# Interface changes in a minibinder against Sordariales profilin

The binder covered a surface of Sordariales profilin made up of largely hydrophobic strands, an adjoining loop, nearby helical residues and the N-terminus. The starting design, a 91-residue minibinder, met this surface mainly through its first strand, the following loop and its first helix. All structures and binding outcomes described here were computed, and none was measured experimentally.

Target sequence: MAYAKSFSARYADEKTILDQLNKIFPMSTGVAIIYQRGRFICSTPRELTREESSAIKAAIKANHYDDDGL

Starting binder sequence: GKRIIRVTALRLTVEQQLDAARVLLGLEPGEITLDSPPRDEVDENGKPRIRTDFRYLDKETGEEQIIRFYQPKDPSEIESEIEIEPYPELN

The two are predicted to dock like this:
Amino acid sequence: MAYAKSFSARYADEKTILDQLNKIFPMSTGVAIIYQRGRFICSTPRELTREESSAIKAAIKANHYDDDGL
Amino acid sequence: GKRIIRVTALRLTVEQQLDAARVLLGLEPGEITLDSPPRDEVDENGKPRIRTDFRYLDKETGEEQIIRFYQPKDPSEIESEIEIEPYPELN
Repeated sequence: MAYAKSFSARYADEKTILDQLNKIFPMSTGVAIIYQRGRFICSTPRELTREESSAIKAAIKANHYDDDGL
Repeated sequence: GKRIIRVTALRLTVEQQLDAARVLLGLEPGEITLDSPPRDEVDENGKPRIRTDFRYLDKETGEEQIIRFYQPKDPSEIESEIEIEPYPELN
């Protein structure tokens, strides 16, 4: 059974979200992602936990806001 | 207008892709079916992928639509498989 969760695409790219999903779900477990109406919608084999969703959101922020401005 | 909806999938069987498409689109069982069997193709960067198309009736427009799954053959190469492509428009 699949579950859906969406994230704002406004400063995100597909790779960032997929990289996080691959960390959460091992190689034997499949995922899917689609872009619609300014959002990425992910299909996962179980609901993402609150911590997992927050990690994805944090990765999106880190990729967009580069703090390495030395 | 409506276009082909593109999905990036990793490590899903065809049956699992159908289940994913159903939840992504909010469809009931039996409202989506395989349109073409999985086939090998090459993406814009020369990387191999598997394409599988499913068709469904868009209840808002009454038009038959395609949801298309692209699955890289080597999921460890996600960076080369995640390309900017025209996204299907639903409005």

Each variant was made from the running best, initially the starting design, and all changes were to the binder.

## The binder loop and first helix

For the Leu12Phe variant, the predicted affinity declined sharply. In the binder loop, Leu12 had rested against target Gly30 and Val31. The variant could not be placed reliably, so a poor fit of the aromatic ring remained only a possibility.

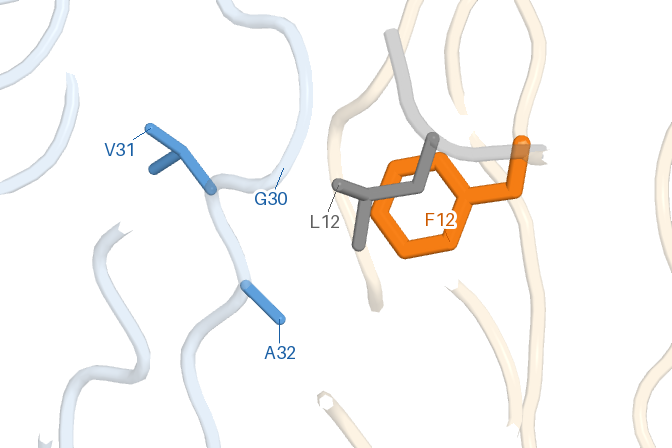
Leu12Phe is shown near target Gly30, Val31 and Ala32, with the old side chain gray, the new one orange and target residues blue. These views use one predicted model apiece and draw its polar contacts as dashes; a bond that most other predictions lack is treated as absent in the text.

The predicted outcome of Leu24Glu with Tyr87Trp was a large loss of binding. Leu24, in the binder helix, had contacted target Ile34, Ile41 and Ser43, while loop residue Tyr87 grazed target Glu14 and Phe40. No dependable pose emerged. Burying a carboxylate among isoleucines could be costly, although neither change was tested alone.

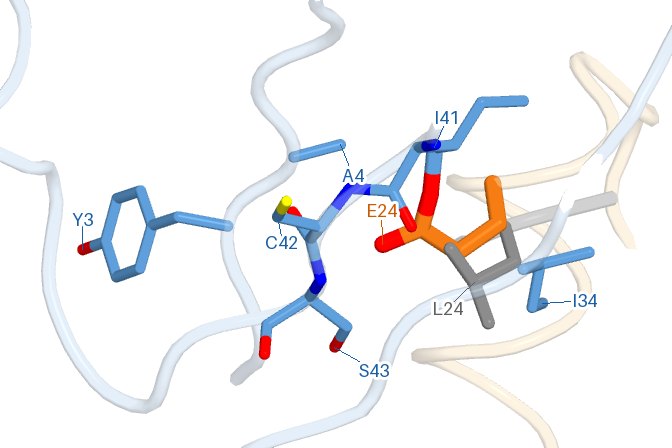
Leu24Glu is shown near target Ile34, Ile41 and Ser43.

Judged against the running best, Leu12Met with Ala20Thr conferred diminished predicted binding. The pair replaced the leucine beside target Gly30 and Val31 and added a hydroxyl at a helix position that had skimmed target Ala2, Ala32 and Ser43. The pose was too uncertain to explain the loss.

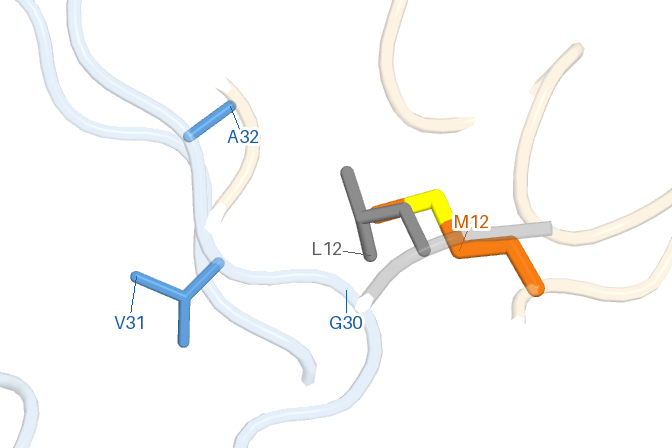
Leu12Met is shown near target Gly30, Val31 and Ala32.

For the variant combining Leu24Ala and Leu57Arg, the predicted affinity improved, and both changes were carried forward. Ala24 gave up target Ile41 and Ser43, kept Ile34 and formed a backbone hydrogen bond to target Gln36. The binder shifted, bringing its Gln16 against target Gly30 and its Asp19 against target Met1 and Ala2, while its Leu10 left target Val31. The smaller side chain may have let the helix settle differently. Position 57, in the binder's fourth strand, had no persistent contact before or after, but a contribution could not be excluded.

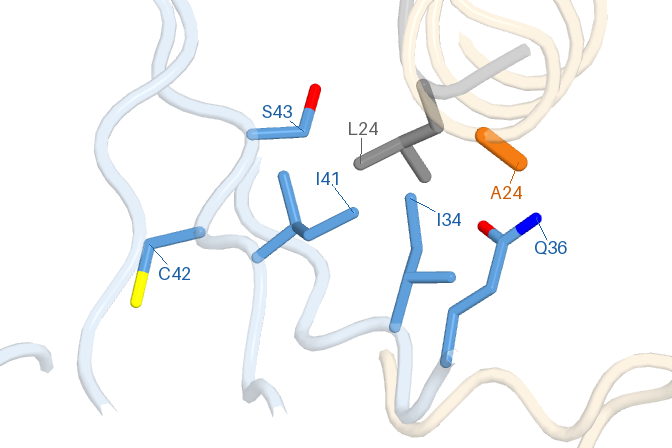
Leu24Ala is shown near target Ile34, Gln36, Ile41 and Ser43.

The modelled outcome of Ala20Val with Ile78Met was improved engagement, and this variant became the running best. Val20 lay against target Ala32 and Ile34, and Met78, in a binder loop, against target Leu18, although binder Val7 lost Ile34. Both larger hydrophobic side chains appeared to firm up marginal contacts, and their effects were not separated.

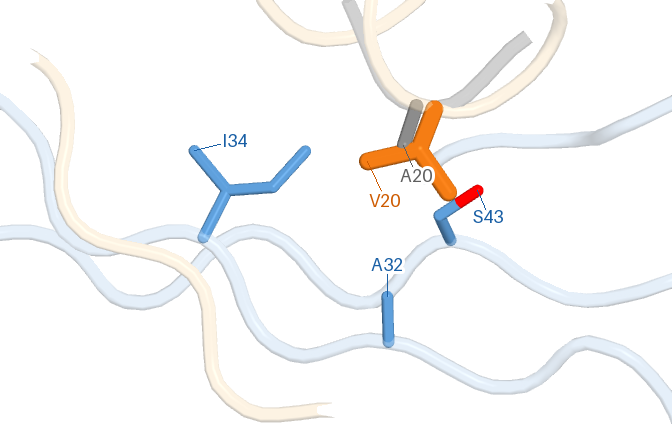
Ala20Val is shown near target Ala32, Ile34 and Ser43.

Against this running best, Leu12Val conferred weaker predicted binding. Val12 still touched target Gly30, and binder Leu10 regained a backbone hydrogen bond with target Val31, but binder Thr8 lost its packing against target Glu14. These mixed shifts offered no clear explanation.

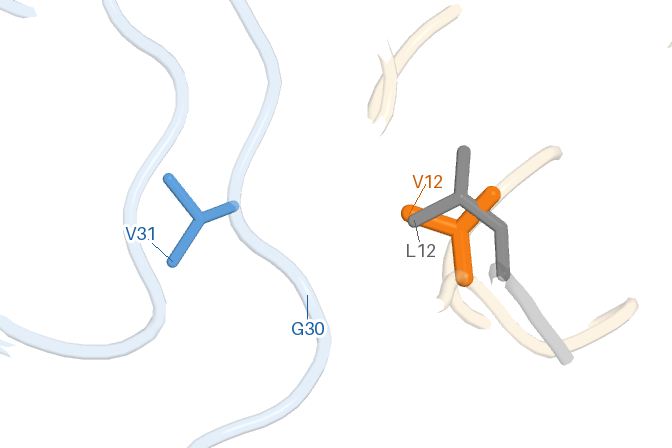
Leu12Val is shown near target Gly30 and Val31.

For the Val20Pro variant, the computed affinity fell steeply. Pro20 kept target Ile34 but lost Ala32, and neighboring contacts rearranged. Proline lacks the amide hydrogen used in helical bonding and may have distorted the binder helix.

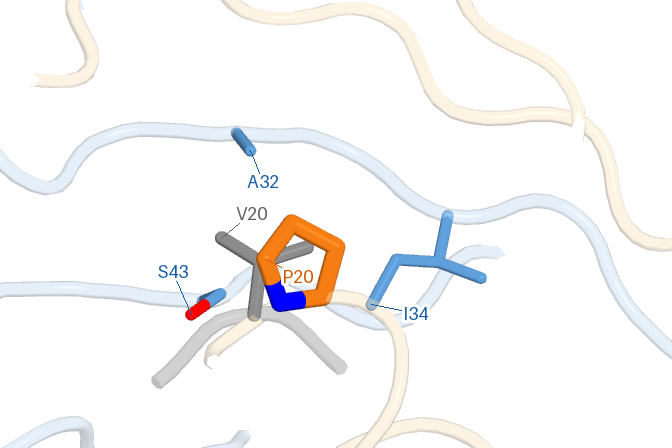
Val20Pro is shown near target Ala32, Ile34 and Ser43.

## The surface around target Ile34

The predicted outcome of Ile5Met was essentially unchanged binding, and Ile5 was retained. In the binder's first strand, methionine kept the contact with target Gln36 and also reached Ile34. Binder Val23 lost that same isoleucine, perhaps offsetting the gain.

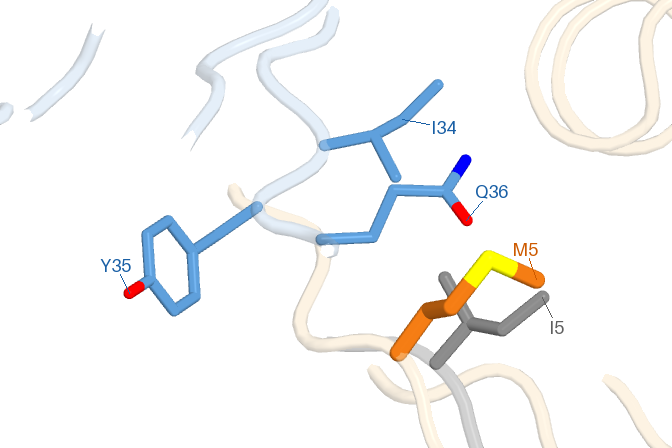
Ile5Met is shown near target Ile34, Tyr35 and Gln36.

Relative to the running best, Val20Ile with Ala24Leu conferred much weaker predicted binding. Leu24 spread across target Ala32, Ile34, Ile41 and Ser43, while binder residue 20 moved from Ala32 and Ile34 to target Gly30. In the shifted pose, hydrogen bonds from binder Arg6 to target Tyr35 and from binder Thr8 to target Glu14 disappeared. The added bulk may have displaced the strand pairing.

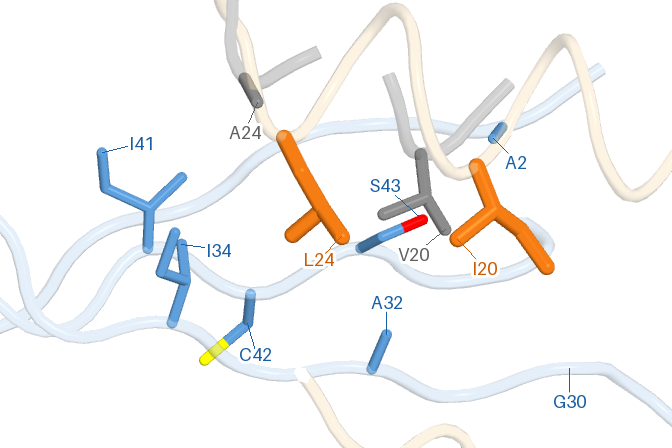
Val20Ile and Ala24Leu are shown near target Gly30, Ala32, Ile34 and Ile41.

For Val23Met with Ala24Trp, the modelled affinity declined greatly. Met23 kept target Ala4 but exchanged Ala2 and Ile34 for Ser43. Trp24 touched target Ile34 and Gln36 without the earlier backbone hydrogen bond, and binder Val20 lost Ile34, suggesting a crowded helix face.

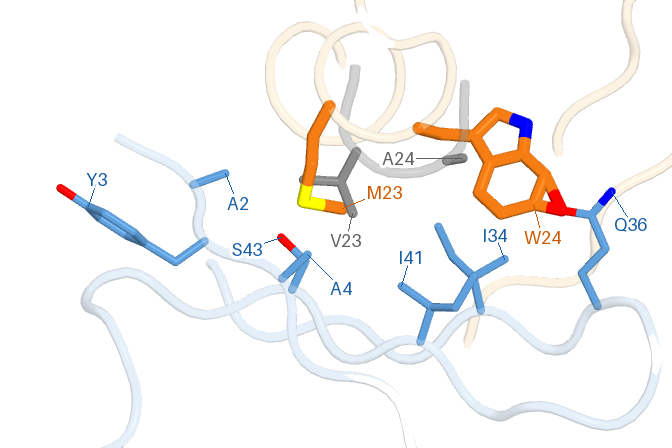
Val23Met and Ala24Trp are shown near target Ala4, Ile34, Gln36 and Ser43.

The computed outcome of Val7Ala with Val23Thr was a loss of engagement. As the pose shifted, Ala7 in the binder strand met target Ile34, which valine had only brushed. Thr23 left target Ala2, Ala4 and Ile34 and scarcely reached Met1. Threonine resembles valine in size, so its polarity may have suited this hydrophobic patch poorly, though the change was not isolated.

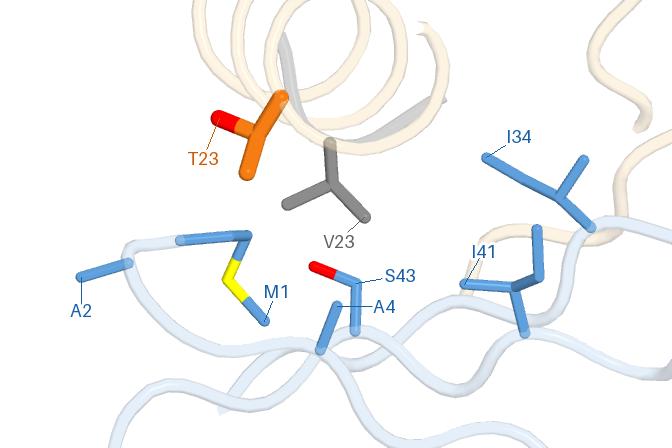
Val23Thr is shown near target Met1, Ala2, Ala4 and Ile34.

## The target N-terminus and strand edge

Judged against the running best, Asp19Asn conferred no appreciable change in predicted binding and was not adopted. Both side chains lay against target Met1 and Ala2, suggesting that charge mattered little at this helix position.

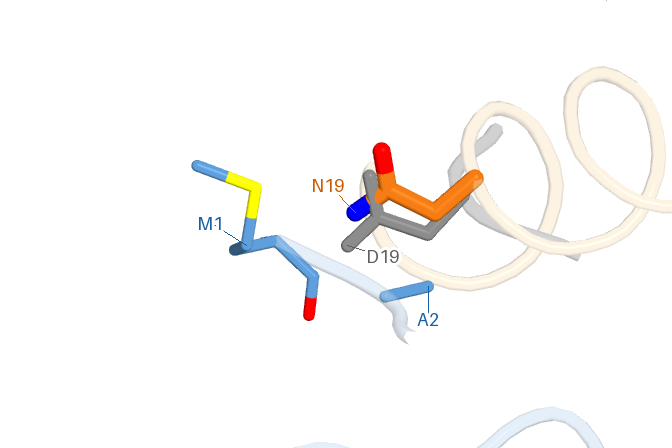
Asp19Asn is shown near target Met1 and Ala2.

For Arg6Gln with Gln16Ser, the predicted affinity held about steady, leaving the running best in place. Gln6 preserved the binder strand's backbone hydrogen bond with target Tyr35 without arginine's packing, and the shorter Ser16 withdrew almost entirely from target Gly30. Neither packing contact appeared essential.

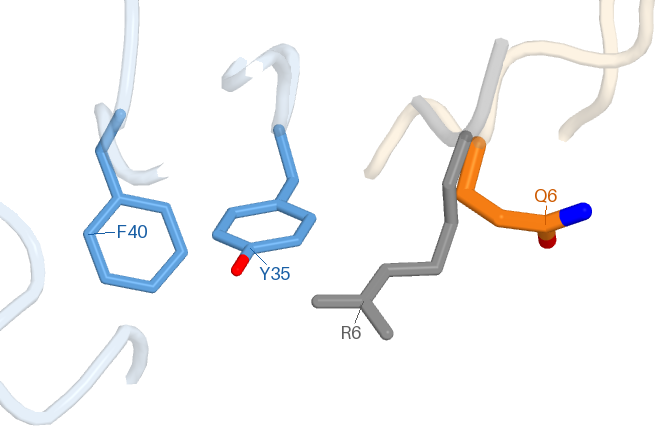
Arg6Gln is shown near target Tyr35 and Phe40.

The modelled outcome of Arg6Leu with Leu10Ile was a large loss of binding. Leu6 contacted target Ile34 instead of pairing with Tyr35. Ile10 reached target Met27 and Ser28, whereas leucine had lacked a stable partner. Binder Val7 now paired with target Ile33, and binder Thr8 lost target Glu14, consistent with a slipped strand register.

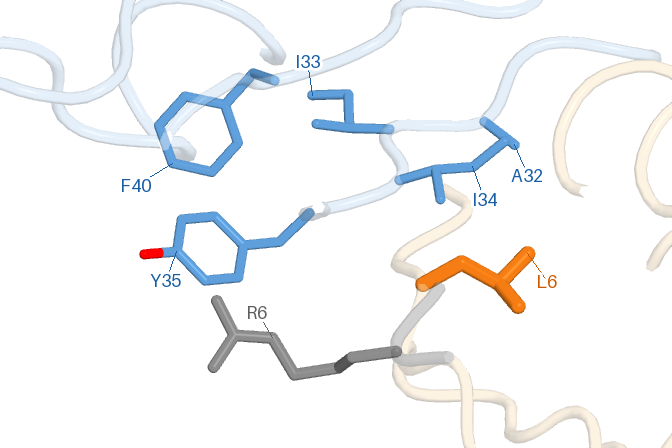
Arg6Leu is shown near target Ile33, Ile34 and Tyr35.

Compared with the running best, Asp19Glu conferred improved predicted binding and was carried forward. Glu19 stayed against target Met1 and hydrogen-bonded to the backbone of target Ala2, while binder Leu10 gained contact with target Met27. Because asparagine had made little difference, the reach of the extra methylene was a plausible cause.

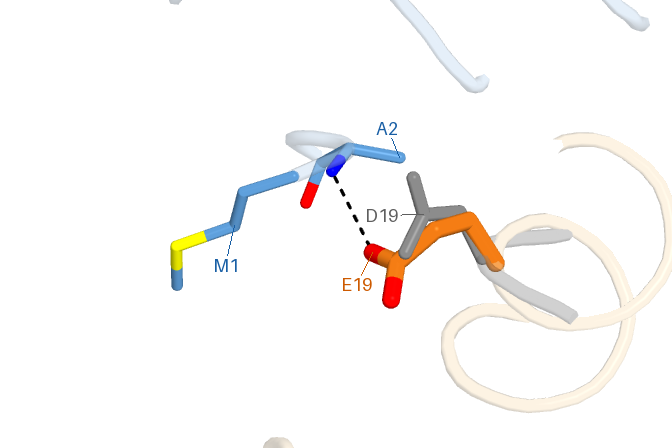
Asp19Glu is shown near target Met1 and Ala2.

For Arg6Leu alone, the predicted affinity dropped sharply. Arginine had both packed against and backbone-paired with target Tyr35, whereas the variant had no reliable placement. Leucine at this position was thus sufficient for a large predicted loss.

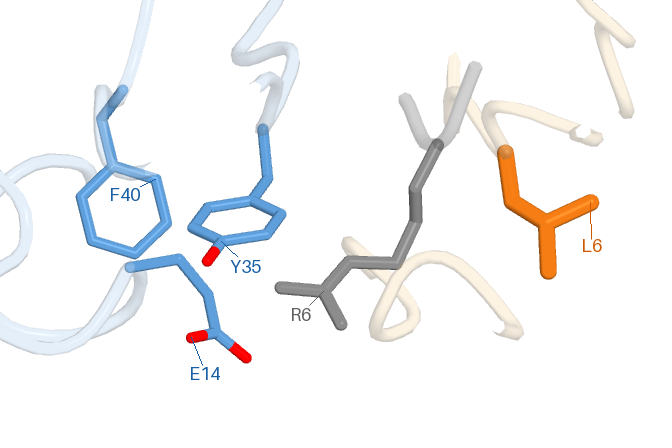
Arg6Leu is shown near target Glu14, Tyr35 and Phe40.

The computed outcome of Ala24Leu with Met78Leu was a major loss of engagement. Leu24 retained target Ile34 but lost the hydrogen bond to Gln36, and Leu78 hardly reached target Leu18. Binder Val23 also left target Ile34. Extra bulk at 24, shorter reach at 78, or both may have been responsible.

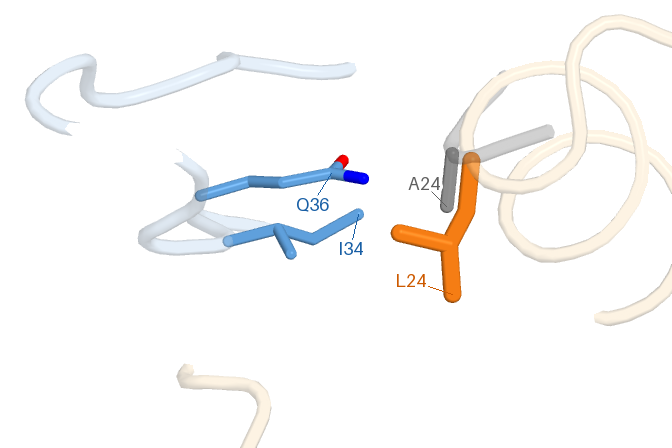
Ala24Leu is shown near target Ile34 and Gln36.

Judged against the running best, Arg6Glu with Ala9Leu conferred greatly diminished predicted binding. The changes reversed a charge beside target Tyr35 and enlarged a loop residue that had rested on target Ala32. Without a trustworthy pose, the cause remained unresolved.

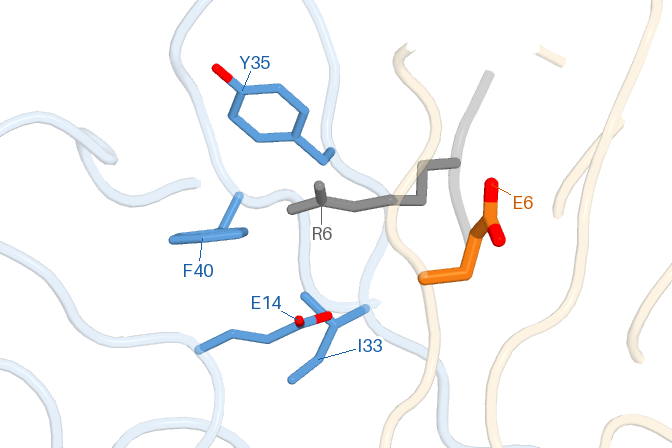
Arg6Glu, laid onto the earlier design's pose, is shown near target Glu14, Ile33, Tyr35 and Phe40.

## The assembled interface

The overall best design carried Asp19Glu, Ala20Val, Leu24Ala, Leu57Arg and Ile78Met. Its interface was modelled with confidence, and its predicted binding was far better than that of the starting design.

Final binder sequence: GKRIIRVTALRLTVEQQLEVARVALGLEPGEITLDSPPRDEVDENGKPRIRTDFRYRDKETGEEQIIRFYQPKDPSEMESEIEIEPYPELN

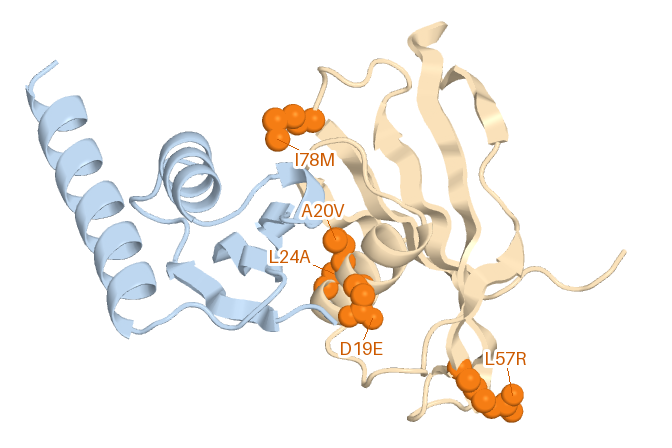
The final complex is shown with the target pale blue, the binder pale orange and side chains that differ from the start as orange spheres.

The predictions favored a binder strand paired with the target's strand edge, with backbone hydrogen bonds from binder position 6 to target Tyr35 and from binder Thr8 to target Ile33, and a further bond from Thr8 to target Glu14. Position 6 accepted arginine or glutamine. On the binder helix, they favored compact hydrophobic residues (Val20, Val23 and Ala24) around target Ile34, and a glutamate at 19 long enough to reach the target's N-terminal backbone. In the binder loops, they favored leucine at 12 beside target Gly30 and methionine at 78 against target Leu18.

The clearest residues to avoid, each disfavored as a single change, were leucine at 6, phenylalanine or valine at 12, and proline at 20. The predictions also disfavored glutamate at 6 and bulkier or polar residues at 23 and 24, although that evidence, like the support for Ala24 and Met78, came only from paired changes.